Q: The target is a bacterial DUF1330 domain-containing protein.

Its sequence is: MNNYKEFITMLSSEFNRYLMENEKLAKKIPVNAMIIFQVDGEEEFNKWHKDVSLKNKESGQPVIFLNVKKWRTHSSIEELSMANP

The starting nanobody is: EVKLVESGGGLVQPGGSLRLSCAASGRTSSILYSGWYRQTPGKQRDLVAGITSSGSTKYGDSVKGRFTISRDNTKNTVYLQMNSLKPEDTAVYYCAADIDDSELGIFIFNWGQGTQVTVSS

The predicted pose of the binder on its target:
Amino acid sequence: MNNYKEFITMLSSEFNRYLMENEKLAKKIPVNAMIIFQVDGEEEFNKWHKDVSLKNKESGQPVIFLNVKKWRTHSSIEELSMANP
Amino acid sequence: EVKLVESGGGLVQPGGSLRLSCAASGRTSSILYSGWYRQTPGKQRDLVAGITSSGSTKYGDSVKGRFTISRDNTKNTVYLQMNSLKPEDTAVYYCAADIDDSELGIFIFNWGQGTQVTVSS
């Protein structure tokens, strides 16, 4: 359960970066849309996320399923220094 | 239901400034990502600026250097400071945000109603 919170936060961040680069998708999202991710290879997360989302859905709220077929974890060097032997 | 309310639009002369605000309201929710988009009649909404919960930002090329997006997490509010405004900036400005209740595991993406910005002499 603890890693699901971290995972959905990462997914939402990546989704929003995707929207910034793919403006056509943003226009298709209705007002007050509940977004449910379905991530290839993450069946336990997908079930949990879908179940809690639909349980908390408001009457008449649009639901948009997003299939995440390809994603990657990025690593970056945030600080680097030159060492002299 | 979480609502996004824009404010701060209006009429301003070229070279002027405006500050737009987007406030999220609702039960126990946080803005994770927010962005400002703008739309002129007959055109699609274009990204103006985005900001992540960690403070990373992105700007459209036509506004880079003139507009600044920022956030105040204690007020659940995102701001767009628009300086050196040009007639080309005239548009309806929309706030969009992903809103997350991580305790419940739900994710909602929503839009505000739009606020008009008009830059005219």

A: Every structure and effect on binding here is computed rather than measured, so each is at best a plausible estimate.

Q: With residues numbered sequentially along each chain, what does p.Tyr33Asp in the binder's CDR1 do?

A: It is predicted to impair binding. Tyr33 rests against the target's helical Asn16 and Met20, whereas the aspartate design cannot be placed reliably on the target. A short, charged side chain is probably a poor cover for methionine. The starting design remains the parent.

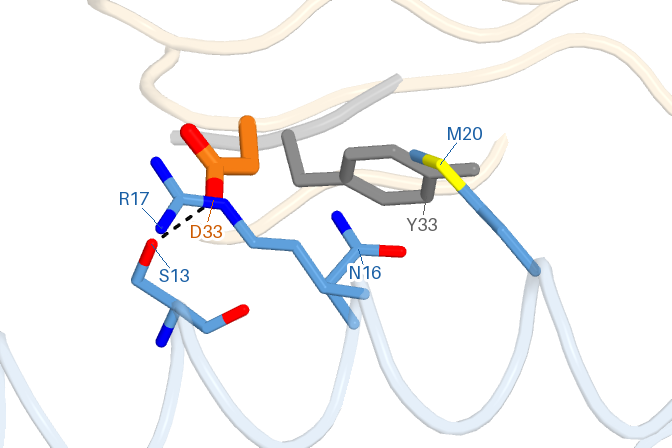
Here p.Tyr33Asp is shown with the old side chain in gray, the new one in orange, and target Ser13, Asn16, Arg17 and Met20 in blue. These views use one predicted model apiece and draw its polar contacts as dashes; the description keeps to bonds found in a majority of the models.

Q: What about p.Asp100Tyr in CDR3?

A: This design ranks far higher and becomes the parent. Asp100 only grazes target Thr9, and Tyr100 only grazes target Lys5 and Ile8. Nearby, binder Leu104 gains packing and a backbone hydrogen bond with target Asn56, while binder Gly105 loses its backbone bond to target His49. The loop may settle differently, but these contacts do not explain so large a gain.

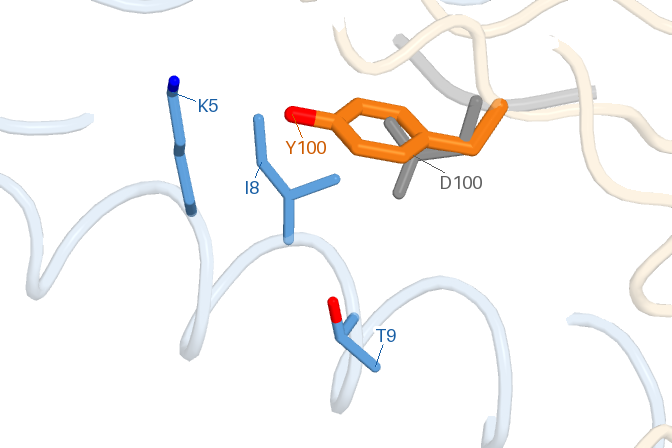
Target Lys5, Ile8 and Thr9 are drawn around p.Asp100Tyr.

Q: How does p.Phe107Ala, also in CDR3, fare?

A: Predicted binding is essentially unchanged, and the parent keeps Phe107. Alanine gives up the ring's contacts with target Ser12, Phe15, Ile35 and Phe37, but retains the main-chain hydrogen bond to Ile35. That pairing with a target strand may matter more here than the side chain.

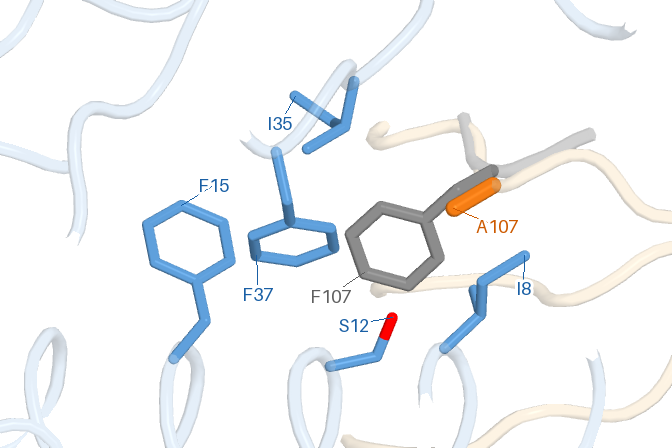
The view shows p.Phe107Ala with target Ile8, Ser12, Phe15, Ile35 and Phe37.

Q: And p.Leu104Asn in the same loop?

A: It is expected to give a weaker binder, so leucine stays. Asn104 still lies against target Asn56, but the backbone hydrogen bond to that residue disappears. Leucine may simply fit this helical surface better.

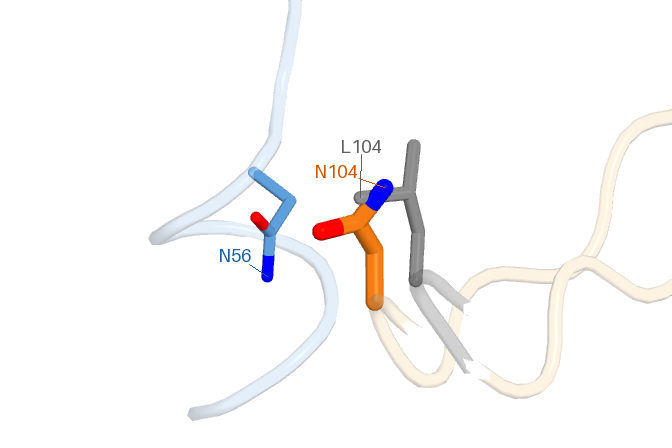
Target Asn56 appears beside p.Leu104Asn.

Q: What happens with p.Asn110Trp, at the end of CDR3?

A: Predicted binding is sharply reduced, and the substitution is dropped. Asn110 sits against the target's loop residue Asn32 and hydrogen-bonds to its backbone. With tryptophan, no dependable arrangement of the complex emerges. The bulky ring presumably cannot reproduce the small amide's bond.

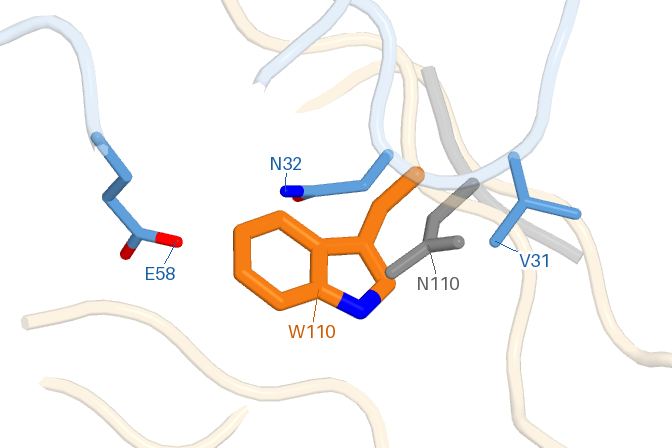
This close-up places p.Asn110Trp among target Val31, Asn32 and Glu58.

Q: What does tryptophan do in p.Leu104Trp?

A: The design ranks lower and is set aside. Trp104 keeps both of leucine's interactions with target Asn56. Elsewhere, binder Asp98 gains a hydrogen bond to target Ser12, and binder Phe107 trades target Phe15 for Ile8. These shifts offer no clear reason for the decline.

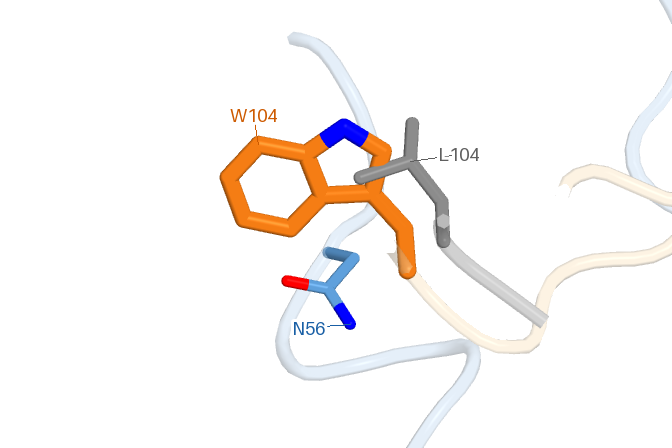
The substitution p.Leu104Trp is pictured with target Asn56.

Q: How about the neighboring p.Gly105Asp?

A: It is predicted to boost binding greatly and is carried forward. Glycine hardly reaches target Val52, whereas aspartate leans on target Trp48 and forms a salt bridge with target Lys5. Other contacts rearrange, with binder Ile106 moving from target Asn56 to Ser53. Having a side chain against Trp48, or a less flexible loop, could account for the gain, so the charge need not be the cause.

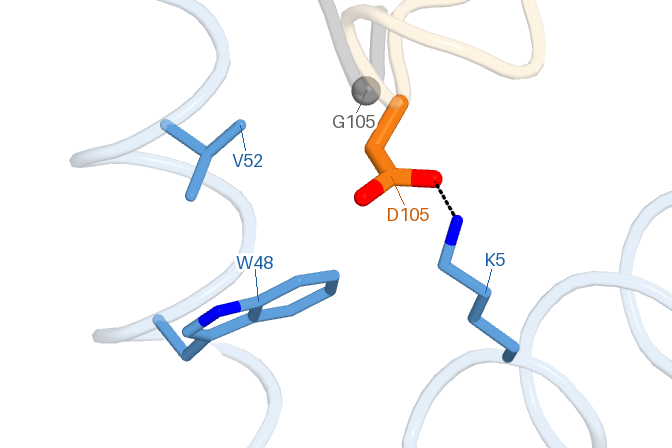
Target Lys5, Trp48 and Val52 frame p.Gly105Asp.

Q: What comes of p.Ser34Leu + p.Asp98Phe + p.Ser102Arg, spanning CDR1 and CDR3?

A: Predicted binding is improved, and all three enter the parent. Asp98 meets only target Phe15, while Phe98 reaches Ser12, Phe15, Leu19, Ile35 and Phe37, a largely hydrophobic patch between helix and strand. Position 34 has no lasting target contact either way. Arg102 loses serine's backbone bond to target Lys5, and binder Asp105 loses its salt bridge. The new ring is a plausible contributor, but this design cannot separate the three.

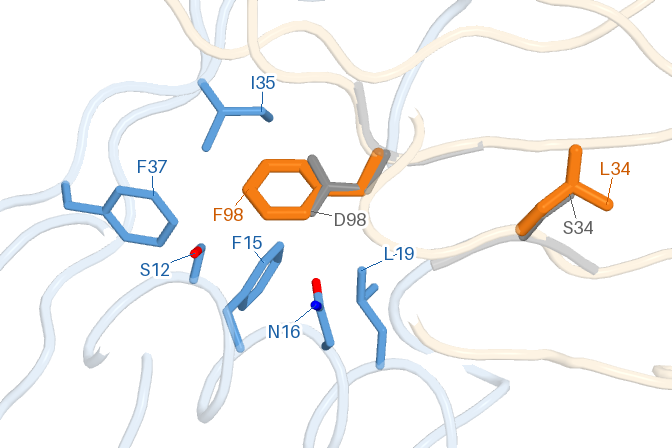
Here p.Asp98Phe + p.Ser34Leu is shown with target Ser12, Phe15, Asn16, Leu19, Ile35 and Phe37.

Q: On that parent, what is the effect of p.Asn110Leu?

A: It is predicted to diminish binding, so Asn110 stays. Leucine still touches target Asn32 but cannot hydrogen-bond to its backbone through the side chain. Since leucine is close to asparagine in size, this and the tryptophan design both suggest that the polar bond matters.

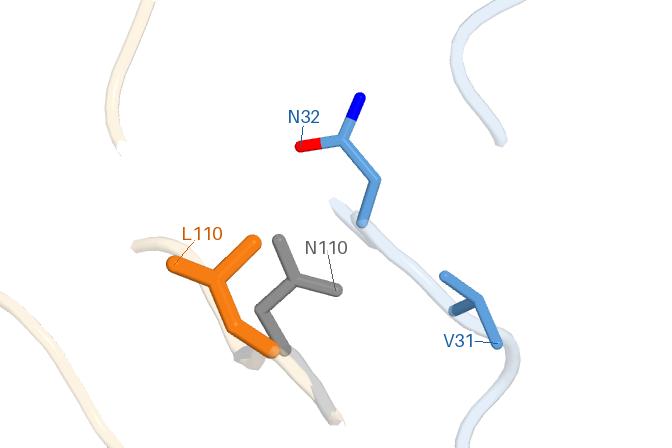
Target Val31 and Asn32 accompany p.Asn110Leu.

Q: And p.Leu32Asp in CDR1?

A: It ranks about level with the parent and is not adopted. Asp32 preserves leucine's backbone hydrogen bond to target Asn16 and adds a bond to target Ser12. The cost of stripping water from a carboxylate may cancel the benefit.

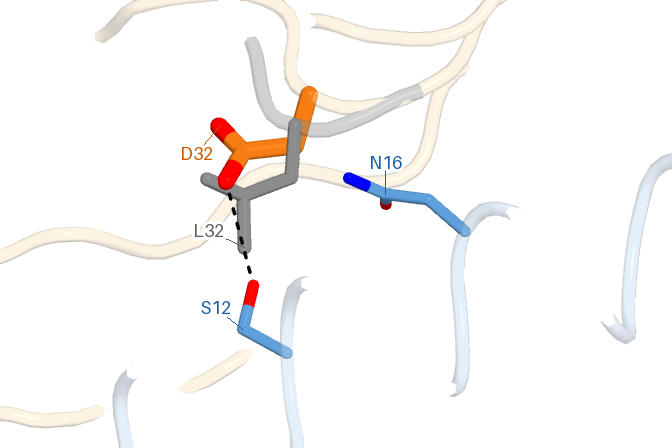
The view shows p.Leu32Asp next to target Ser12 and Asn16.

Q: Where does p.Leu32Asn + p.Leu104Phe + p.Phe107Trp rank?

A: About the same as the parent, which is retained. Asn32 keeps the backbone bond to target Asn16, and Phe104 stays against target Asn56 but loses its hydrogen bond. Trp107 exchanges side-chain contact with target Ile35 for Leu11 and Phe45, bonds to target Ser12, and maintains the main-chain pairing. Like the alanine design, this suggests that position 107 is tolerant, though effects here could offset one another.

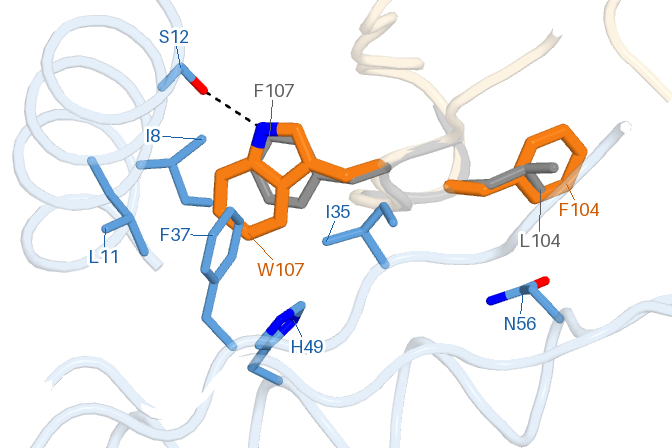
Target Ile8, Leu11, Ser12, Ile35, Phe37, His49 and Asn56 surround p.Phe107Trp + p.Leu104Phe.

Q: What if p.Phe98Asp alone restores the starting residue there?

A: The result is expected to be a weaker binder, so Phe98 stays. Aspartate retains only target Phe15 from the ring's broad patch, and the return of binder Asp105's salt bridge does not compensate. Because Leu34 and Arg102 remain in the binder, this isolates a benefit of Phe98, probably from burying nonpolar surface.

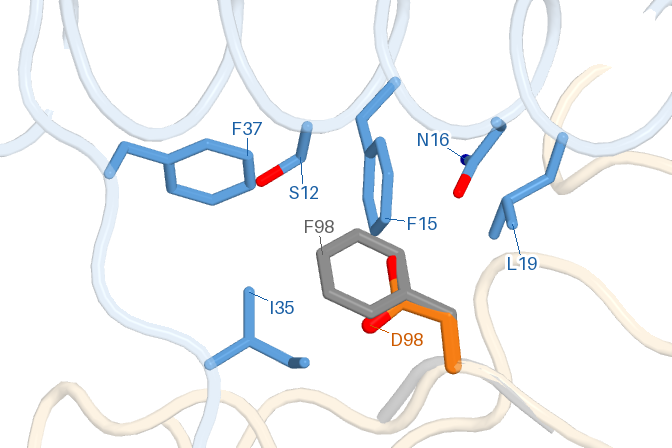
This close-up shows p.Phe98Asp with target Ser12, Phe15, Asn16, Leu19, Ile35 and Phe37.

Q: How does CDR3 respond to p.Phe98Ala + p.Phe107Val + p.Phe109Tyr?

A: The design ranks far lower and is discarded. Ala98 gains a backbone bond to target Asn16 but keeps only Phe15 of the patch. Val107 loses target Phe37 and His49, and Tyr109 loses target Ala26, although both preserve their main-chain bonds. Thinner hydrophobic coverage is a likely cause, with each substitution's share unknown.

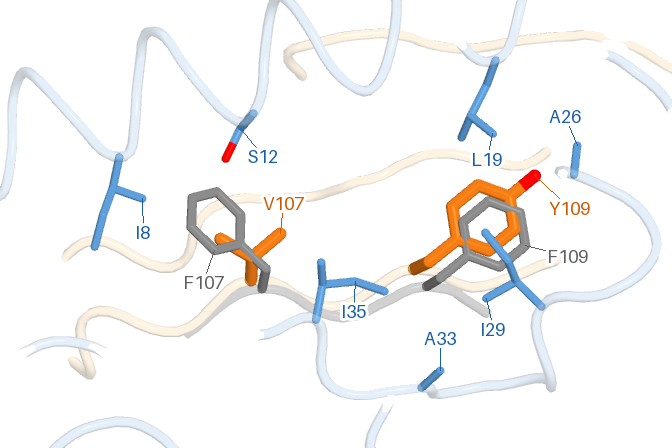
The pair p.Phe109Tyr + p.Phe107Val appears with target Ile8, Ser12, Leu19, Ala26, Ile29, Ala33 and Ile35.

Q: What does p.Tyr33Asp do in the current parent?

A: Predicted binding is again reduced, and tyrosine is kept. Tyr33 now covers target Asn16, Leu19 and Met20, while aspartate reaches only Asn16. Binder Thr52 also loses target Asn16 and Met20, and binder Phe98 loses target Leu19, so the tyrosine ring may help seat its neighbors on this helix.

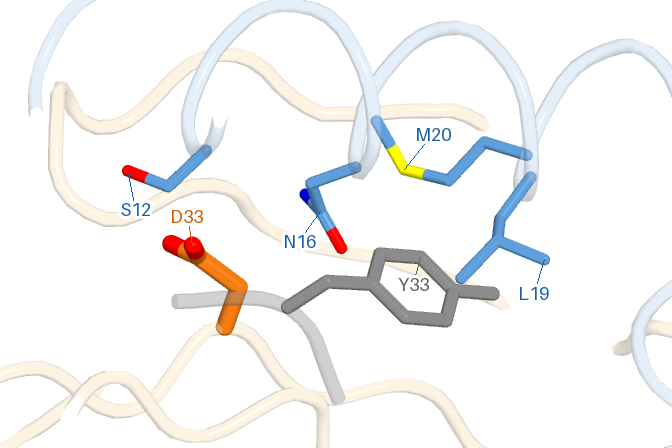
Target Ser12, Asn16, Leu19 and Met20 are drawn around p.Tyr33Asp.

Q: What about p.Thr57Met in CDR2?

A: Predicted binding is effectively unchanged, and the parent stands. Both side chains merely brush target Met20, so the position seems too peripheral for a longer nonpolar chain to help.

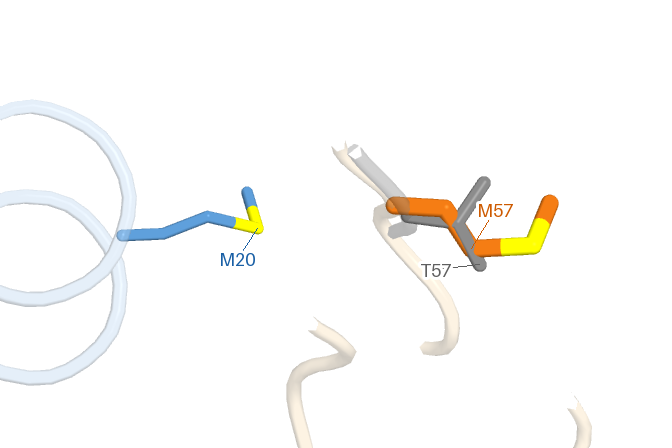
Target Met20 is shown alongside p.Thr57Met.

Q: And p.Leu32His + p.Tyr33Val + p.Phe98Val?

A: Together they are predicted to impair binding severely, and none is kept. His32 loses the backbone bond to target Asn16, Val33 only skims that residue, and Val98 holds on to target Phe15 alone. Binder Leu34 now meets target Asn16 and Leu19, but apparently cannot make up for the missing rings. No single substitution can be blamed.

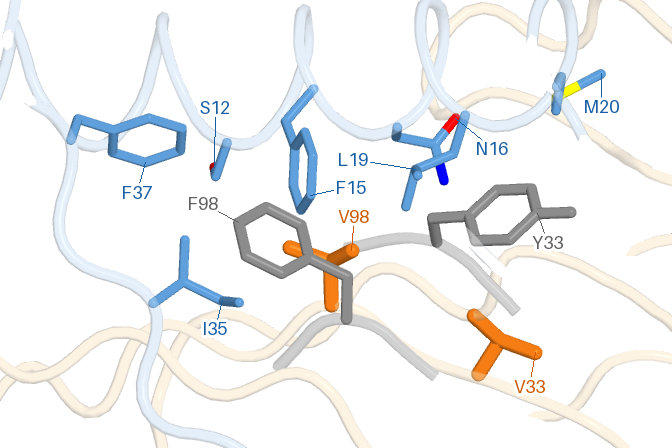
Here p.Phe98Val + p.Tyr33Val is seen with target Ser12, Phe15, Asn16, Leu19, Met20, Ile35 and Phe37.

Q: How does p.Tyr33Phe + p.Leu104Phe + p.Asp105Lys compare?

A: It ranks roughly even with the parent and does not replace it. Phe33 covers the same target residues as tyrosine, Phe104 keeps both interactions with target Asn56, and Lys105 rests on target Trp48 as aspartate does. Unless the effects cancel, neither the hydroxyl at binder position 33 nor the negative charge at 105 seems essential.

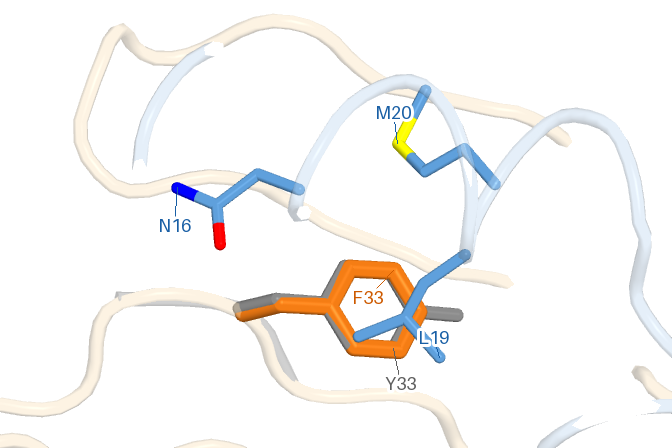
The view shows p.Tyr33Phe with target Asn16, Leu19 and Met20.

Q: What is the outcome of p.Tyr33Val + p.Leu104Phe + p.Asp105Gly?

A: This combination is predicted to diminish binding, so the parent stays. Phe104 again keeps its interactions, but Val33 loses target Leu19, and Gly105 gives up target Trp48 for a faint touch on Val52. Since the preceding design also has Phe104, the difference points to position 33, position 105 or both.

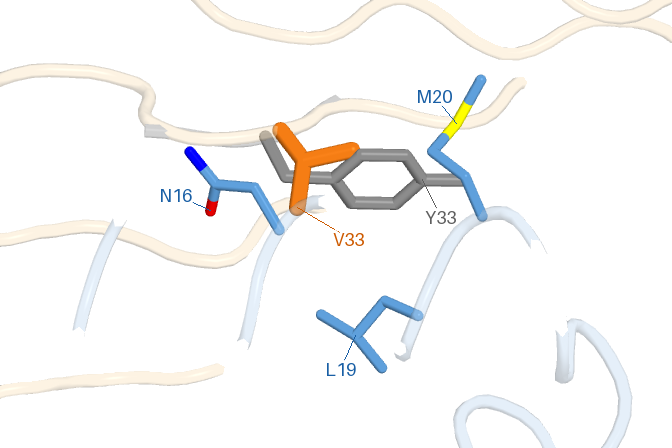
Target Asn16, Leu19 and Met20 are pictured with p.Tyr33Val.

Q: Which design ranks highest overall?

A: The one carrying p.Ser34Leu + p.Asp98Phe + p.Asp100Tyr + p.Ser102Arg + p.Gly105Asp. It is expected to be a far stronger binder than the start, and its interface is modelled with confidence.

Its sequence is: EVKLVESGGGLVQPGGSLRLSCAASGRTSSILYLGWYRQTPGKQRDLVAGITSSGSTKYGDSVKGRFTISRDNTKNTVYLQMNSLKPEDTAVYYCAAFIYDRELDIFIFNWGQGTQVTVSS

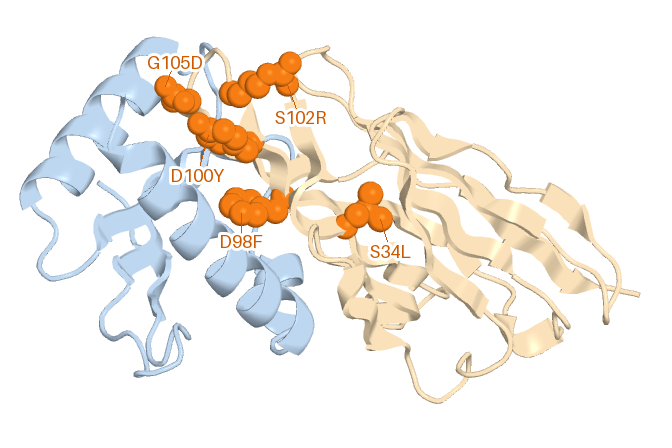
The whole complex has the target in pale blue and the binder in pale orange, with side chains that differ from the start as orange spheres.

Q: What does this target want from a binder?

A: The predictions favor aromatic rings at two binder positions: phenylalanine at 98, on the patch around target Phe15, Leu19, Ile35 and Phe37, and tyrosine or probably phenylalanine at 33, over target Asn16, Leu19 and Met20. In CDR3 they also favor Tyr100, for unclear reasons, a side chain at 105 that reaches target Trp48, and Asn110 bonding to the backbone of target Asn32.

Binder positions 107 and 109 pair their main chains with the target's, at Ile35 and at Asn32 and Ala33 respectively. The side chain at 107 appears adaptable, while Phe109 covers nonpolar surface but is never varied alone. Binder positions 32 and 57 show some latitude too.

The predictions disfavor aspartate at binder position 33 or 98, combinations that shrink those rings, glycine at 105, leucine or tryptophan at 110, and asparagine or tryptophan in place of Leu104.